Designing a minibinder for a clostridial ESAT-6-like protein

The target is an ESAT-6-like protein from Clostridia.

Target sequence: MKFRINYSKVMSQADEISDQASQLASQIQKLQQMEQDCRSIWKGEAAEAFLAKLVALRSEMSQTRSQMSTLANTIRTCAKRIQREDEEAAEKAASLAASLGASLGR

Starting binder sequence: MSKKRFEAASKQFDKAVDTWKTQVKQLIKRTMKAIEKEIEGDDDDDDDDTFEQVQKKASKKLDKINKNFFKRLDKALDEALDDDDDDDDD

Here is the predicted structure of the unmutated complex.
């Protein structure tokens, strides 16, 4: 009975998707720094409107980061289930063979 | 001058975010649907849509989508923070 997936490889590939979420987090930090820089240099209603835009953008990026993390976790959950099912099938087959061997060895 | 930078950056941010959100959401939906098919008993000898290949394709596409977004975002940030040394007559 063959295992359907290479578990460690699939988990490593899910980590690559998580790395994309981490790169997005770095961009969110860049926006936060820009907010601080703008507050110290640029004043007025236009500056306040631009800062509000940056806050809204950061919120959208955070939501999408969460969705990317959900995808990576879904892949991990599916891989764990497939691996467990294949291990259980292999154990049942081995148990059946042992039982048949005992019966025949009479 | 500040108005020009704000308006240009705001438009670039809106376009980049909208495009990126749509592309990521569609990719996630398609990827999860394809994974479900692989688990529900899809019989795939040499098929390119094995569980591992579906995941690898999703990772590659996501990397491209995010890199393009980061490039557009970086460009918009640089233009918003620049000191307008391009010239004022534009």
């Amino acid at each position: 009975m063959k295992f359907r997936i290479n578990y460690s490889k699939v988990m490593s590939q899910a980590d690559e998707i998580s790395d994309q979420a981490s790169q997005l987090a770095s961009q969110i930090q860049k926006l936060q720094q820009m907010e601080q820089d703008c507050r110290s240099i640029w004043k007025g209603e236009a500056a306040e409107a631009f800062l509000a835009k940056l806050v809204a953008l950061r919120s959208e990026m955070s939501q999408t980061r969460s969705q990317m993390s959900t995808l990576a976790n879904t892949i991990r959950t599916c891989a764990k289930r497939i691996q467990r099912e294949d291990e259980e099938a292999a154990e049942k087959a081995a148990s059946l063979a042992a039982s048949l061997g005992a019966s025949l060895g009479r | 001058m500040s108005k020009k930078r704000f308006e240009a950056a705001s438009k670039q941010f809106d376009k980049a975010v909208d495009t990126w959100k749509t592309q990521v959401k569609q990719l996630i939906k398609r990827t999860m649907k394809a994974i479900e098919k692989e688990i529900e008993g899809d019989d795939d000898d040499d098929d390119d849509d094995t569980f591992e290949q579906v995941q690898k394709k999703a990772s590659k596409k996501l990397d491209k989508i995010n890199k393009n977004f980061f490039k557009r975002l970086d460009k918009a940030l640089d233009e918003a923070l620049d000191d307008d040394d391009d010239d004022d007559d534009d």

All structures and effects described here come from computation, not from experiment.

1. Would you expect the binder replacements Trp20→His, Asp63→Asn and Leu81→Ile to help it engage the target? Prediction: No, they should hinder engagement. In the starting design, Trp20 lies against target Leu24, Met61 and Thr64, Asp63 hydrogen-bonds to target Gln20, and Leu81 touches target Met34 and Cys38. The variant cannot be placed reliably on the target. A smaller, more polar histidine may cover the largely nonpolar patch poorly, but its effect is not isolated. The starting design stays.

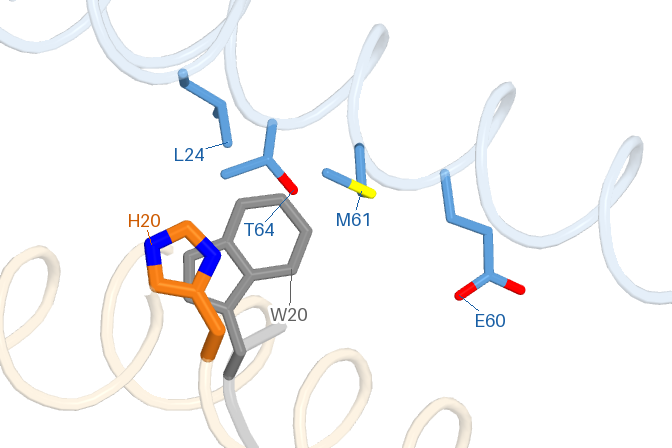
Trp20→His near target Leu24, Glu60, Met61 and Thr64, with the old side chain gray, the new one orange and target residues blue. Here and below, any dashes link polar atoms that lie close in one sampled model; the discussion ignores those that don't recur across predictions.

2. True or false: with Phe70→Trp, the binder is expected to bind less well than the best design so far. Prediction: True, it should bind less well. Phe70, in the binder's second helix, rests on target Leu24 and Gln27. No dependable arrangement emerges with tryptophan, whose larger ring system may not fit there. Phe70 stays.

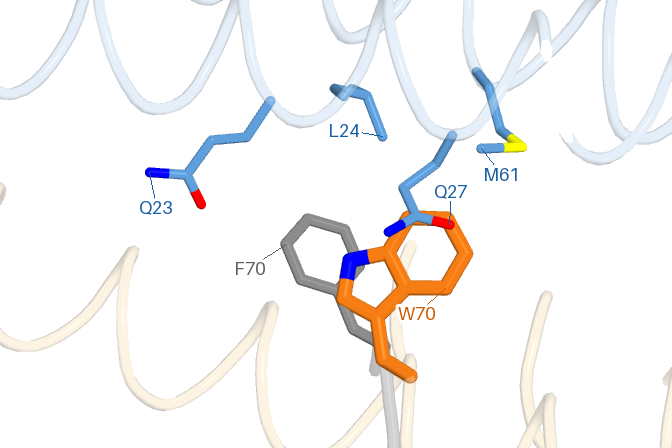
Phe70→Trp beside target Gln23, Leu24, Gln27 and Met61.

3. Does predicted binding rise after Leu73→Ile? Prediction: No, it stays about flat. Either side chain reaches target Leu57 from the second helix, suggesting that this hydrophobic contact tolerates different branching. Elsewhere, binder Gln55 stops packing against target Val10. The replacement is not kept.

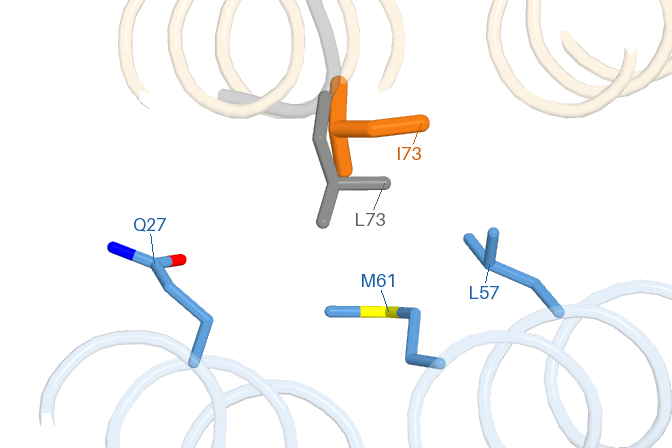
Leu73→Ile with target Gln27, Leu57 and Met61.

4. Would you expect Val24→Ile, Ile35→Met and Leu81→Trp to help the binder engage the target? Prediction: No, they should weaken engagement. Beforehand, first-helix Val24 meets target Thr64, Ile35 meets target Ile75 and Cys78, and second-helix Leu81 meets target Met34 and Cys38. Each new side chain is bulkier or longer, so crowding is plausible, but the variant's placement is too uncertain to locate it. None is kept.

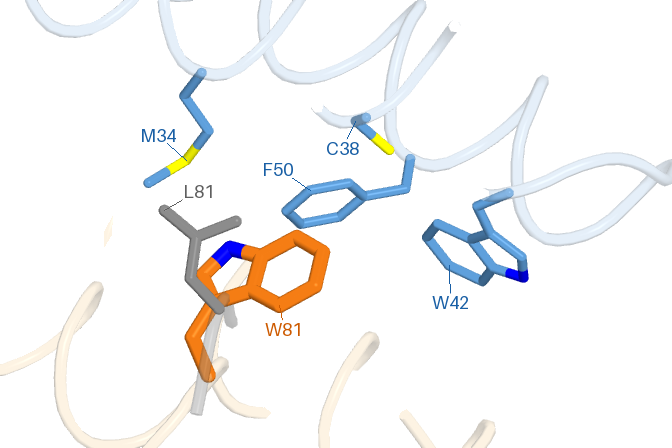
Leu81→Trp near target Met34, Cys38, Trp42 and Phe50.

5. True or false: with Met32→Leu, modelled binding falls below that of the best design so far. Prediction: False; it should bind about as well. Leucine preserves the first helix's contacts with target Leu71 and Thr74, so either nonpolar side chain seems adequate. Binder Gln55 gains a hydrogen bond to target Gln13 without evident benefit. Met32 stays.

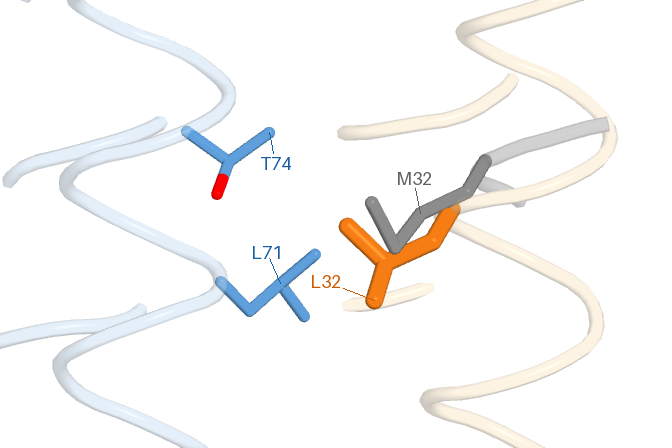
Met32→Leu beside target Leu71 and Thr74.

6. Does predicted binding rise after Asp14→Lys, Ile28→Pro and Phe69→Val? Prediction: No, it falls. Originally, Asp14 forms a salt bridge with target Lys53, Ile28 touches target Gln67 and Leu71, and Phe69 touches target Met61. The new complex is poorly defined. Lysine could repel target Lys53, proline could distort the first helix, and valine may be too short for target Met61, but this step cannot separate these possibilities. All are dropped.

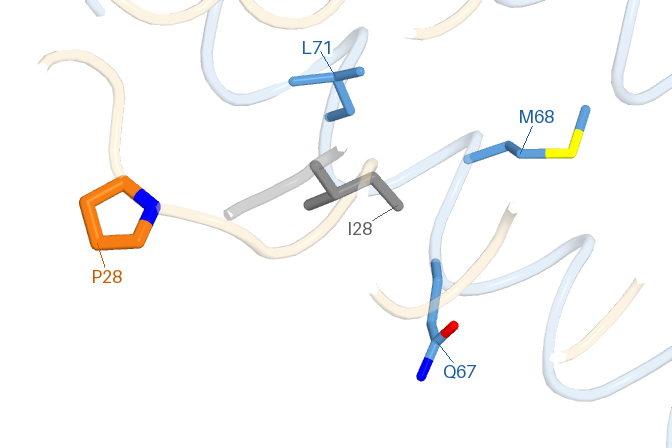
Ile28→Pro, laid onto the earlier design's pose, near target Gln67, Met68 and Leu71.

7. Would you expect Asn66→Tyr to improve engagement? Prediction: No, it should hinder it. Asn66, in the second helix, only grazes target Gln20 and Met68, and the tyrosine variant finds no convincing position. A lightly contacting site may still lack room for an aromatic ring. Asn66 stays.

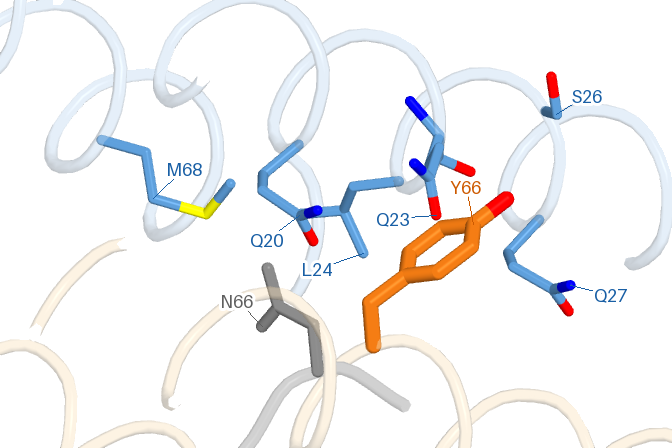
Asn66→Tyr, laid onto the earlier design's pose, near target Gln20, Gln23, Leu24, Gln27 and Met68.

8. True or false: with Phe13→Tyr, Val24→Ile and Asp74→Lys, predicted binding is weaker than for the best design so far. Prediction: True, it is weaker. Before this step, Phe13 nestles against target Lys53, Leu54 and Leu57, Val24 touches target Thr64, and Asp74 has no lasting partner. The new contacts cannot be trusted. Burying tyrosine's hydroxyl beside leucines could be costly; Val24→Ile also recurs from step 4 but is never tested alone. None is kept.

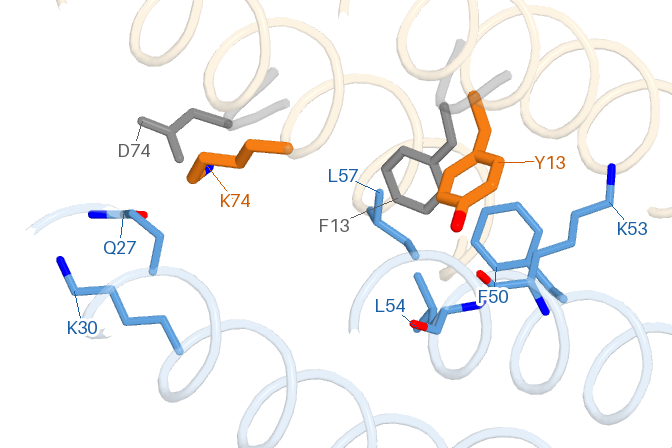
Phe13→Tyr and Asp74→Lys with target Gln27, Lys30, Phe50, Lys53, Leu54 and Leu57.

9. Does computed binding rise after Ser2→Asp, Lys21→Arg and Asp63→Lys? Prediction: No, it stays roughly level. Binder loop position 2 has no persistent contact either way. Arg21 retains the salt bridge to target Glu60 but not the packing. Lys63 trades a hydrogen bond with target Gln20 for a salt bridge with target Glu16, and binder Leu62 picks up target Ile17. These exchanges may be minor or may cancel. The starting design remains.

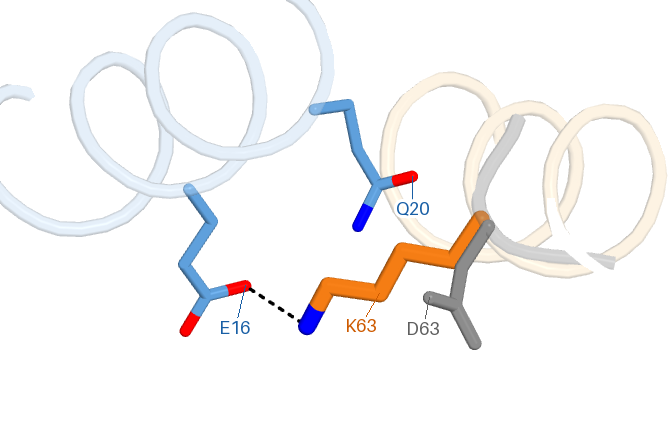
Asp63→Lys beside target Glu16 and Gln20.

10. Would you expect Phe69→Leu to help the binder engage the target? Prediction: No, engagement should suffer. The second-helix ring lies against target Met61, whereas the leucine variant has no well-defined placement. As with valine in step 6, a smaller aliphatic side chain may fail to reproduce the ring's broad contact with methionine. Phe69 stays.

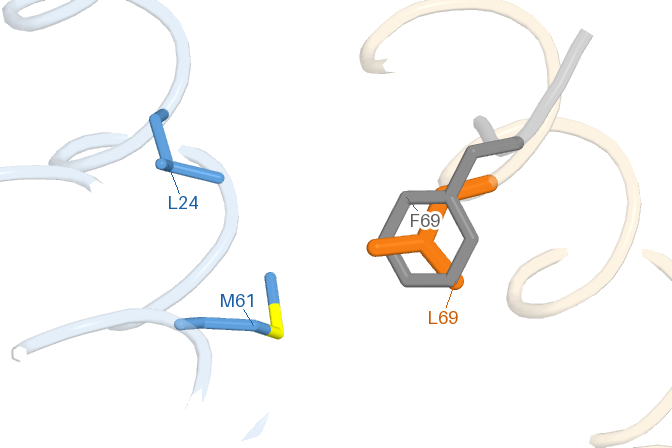
Phe69→Leu near target Leu24 and Met61.

11. True or false: with Leu62→Phe, the binder is expected to bind less well than the best design so far. Prediction: False; it should bind far better. Leu62, in the second helix, touches target Gln20 and Met68. Phenylalanine contacts target Ile17, Met68 and Leu71, probably filling this hydrophobic patch more completely. Elsewhere, binder Phe6 gains target Ala47, binder Ala80 gains target Trp42, and binder Leu81 loses target Met34. The salt bridge to target Glu60 passes from binder Lys21 to Lys25. This variant becomes the best design so far.

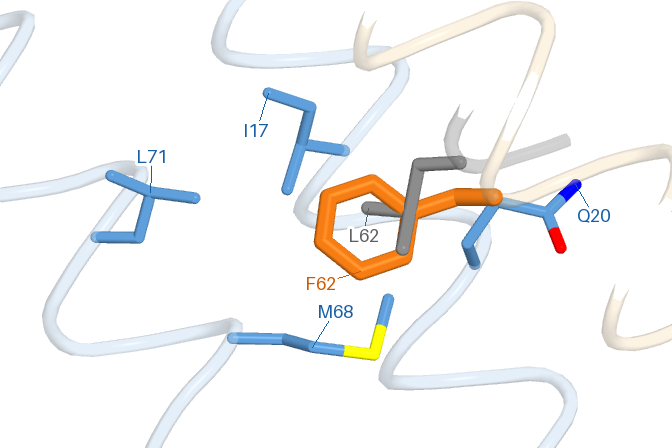
Leu62→Phe among target Ile17, Gln20, Met68 and Leu71.

12. Does predicted binding rise after Lys25→Gln? Prediction: No, it falls sharply. First-helix Lys25 now pairs with target Glu60, and neutral glutamine cannot form that salt bridge. Lost charge attraction is a likely explanation, although the variant yields no reliable complex to inspect. Lys25 stays.

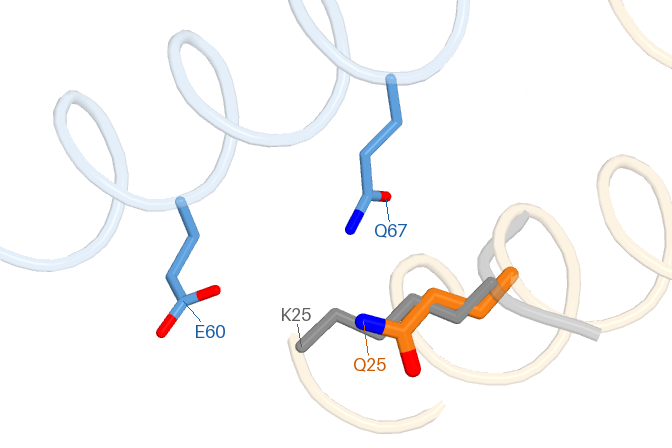
Lys25→Gln near target Glu60 and Gln67.

13. Would you expect Phe6→Gln, Ser10→Arg and Lys56→Leu to aid engagement? Prediction: No, they should hinder it greatly. Early in the first helix, Phe6 sits among target Trp42, Ala46, Ala47 and Phe50, and Ser10 touches target Lys53. Second-helix Lys56 just brushes target Gln13. The variant's position is unresolved. Glutamine may suit the nonpolar cluster poorly, and arginine may repel target Lys53, but neither effect is isolated. All are discarded.

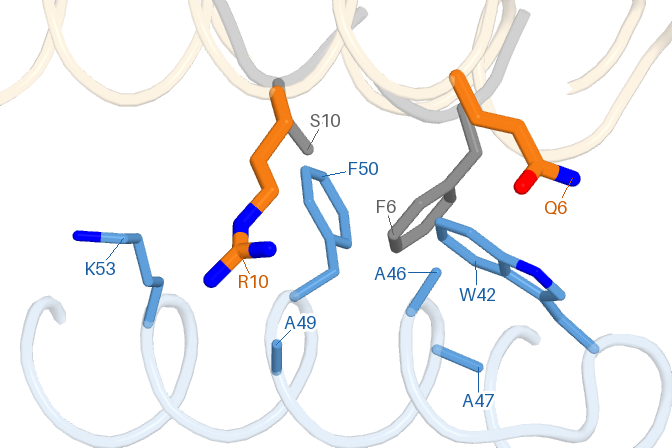
Phe6→Gln and Ser10→Arg with target Trp42, Ala46, Ala47, Ala49, Phe50 and Lys53.

14. True or false: with Leu77→Trp, modelled binding falls below that of the best design so far. Prediction: True, it falls far below. Both side chains contact target Met34 and Phe50 from the second helix. Elsewhere, binder Phe6 loses target Ala47, binder Phe13 loses target Lys53, and binder Phe69 gains target Met61. The salt bridge to target Glu60 returns from binder Lys25 to Lys21. The bulky ring may therefore shift the wider interface while keeping its own neighbours. Leu77 stays.

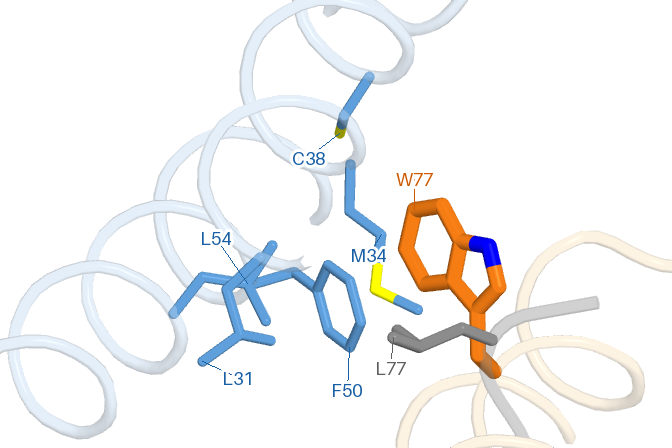
Leu77→Trp among target Leu31, Met34, Cys38, Phe50 and Leu54.

15. Does computed binding rise after Phe6→Leu, Glu52→Asp and Asp74→Glu? Prediction: No, it drops steeply. In the best design so far, Phe6 occupies the patch around target Trp42 and Phe50, Glu52 skims target Asn6, Lys9, Val10 and Gln13, and Asp74 forms a salt bridge with target Lys30. The variant cannot be positioned with confidence. Losing the ring at position 6 could explain both this step and step 13, though the altered lengths of the acidic side chains may also matter. None is kept.

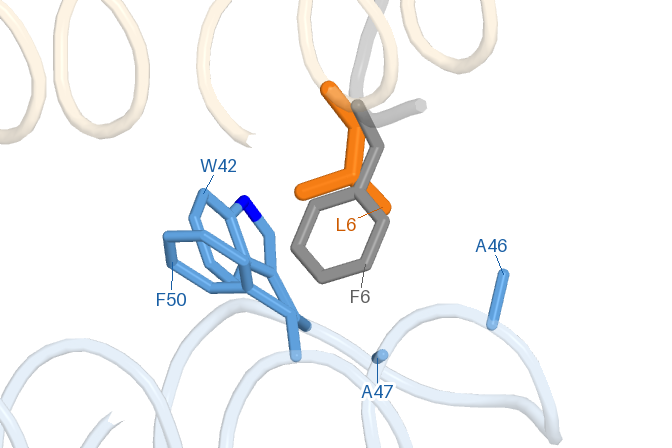
Phe6→Leu near target Trp42, Ala46, Ala47 and Phe50.

16. Would you expect Gln55→Leu, Ser59→Pro and Asp84→Lys to help the binder engage the target? Prediction: Yes, they should help greatly. In the second helix, Leu55 keeps contact with target Val10 and Ile75, giving up glutamine's contact with target Gln13 and its hydrogen bond to the target Val10 backbone. Pro59 exchanges serine's hydrogen bond to target Glu16 for packing against target Gln13, Glu16 and Ile17. Loop position 84 has no stable contact before or after.

Elsewhere, binder Ser10 switches from packing to hydrogen bonding with target Lys53. Binder Asp63 and Phe69 gain packing against target Gln20 and Met61, respectively, while binder Phe6 and Ala80 lose target Ala47 and Trp42. A better nonpolar fit may outweigh the lost hydrogen bonds and proline's usual cost in a helix, but no single replacement can be credited. All three are kept.

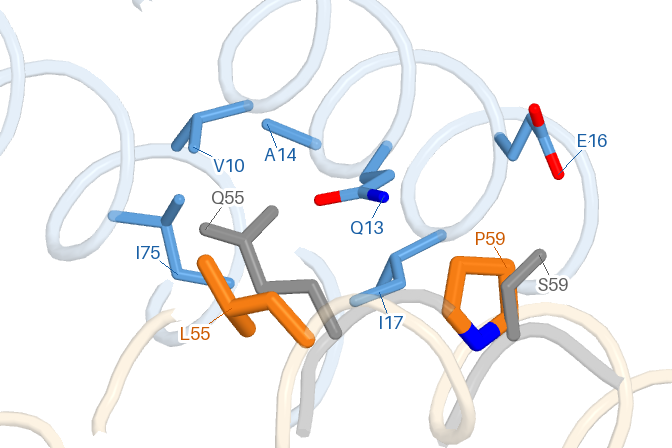
Gln55→Leu and Ser59→Pro with target Val10, Gln13, Ala14, Glu16, Ile17 and Ile75.

The best design overall carries Gln55→Leu, Ser59→Pro, Leu62→Phe and Asp84→Lys. It is predicted to bind far better than the starting design, and its interface is modelled with confidence.

Final binder sequence: MSKKRFEAASKQFDKAVDTWKTQVKQLIKRTMKAIEKEIEGDDDDDDDDTFEQVLKKAPKKFDKINKNFFKRLDKALDEALDDKDDDDDD

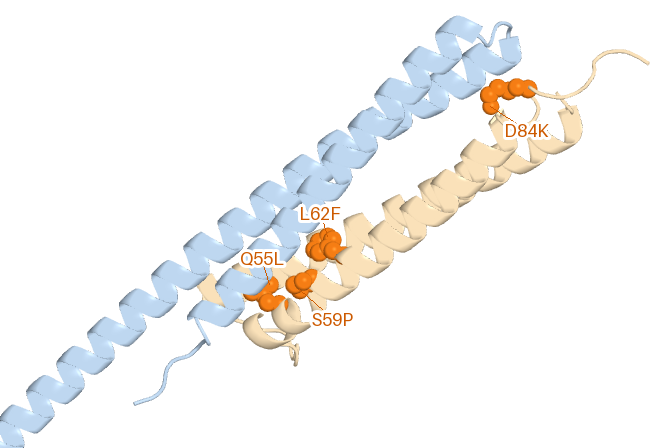
The whole final complex, with the target pale blue, the binder pale orange and side chains that differ from the start as orange spheres.

For this target, the predictions favor two helices presenting a long, closely fitted hydrophobic face. The clearest single gain is binder Phe62 against target Ile17, Met68 and Leu71. Single replacements also support phenylalanine at binder positions 69 and 70, leucine at 77, and a positive charge at 25 facing target Glu60. Evidence from grouped replacements, which is less decisive, favors aromatic Phe6, Phe13 and Trp20 in the binder, along with Leu55 and Pro59 facing the target stretch from Val10 to Ile17. Binder positions 32 and 73 tolerate similar nonpolar side chains.

The predictions argue against tryptophan at binder positions 70 and 77, tyrosine at 66, a smaller side chain at 69 and loss of charge at 25. More tentatively, they disfavor positive charges opposite target Lys53. Proline needs judging by site, since it accompanies a loss at binder position 28 and a large gain at 59.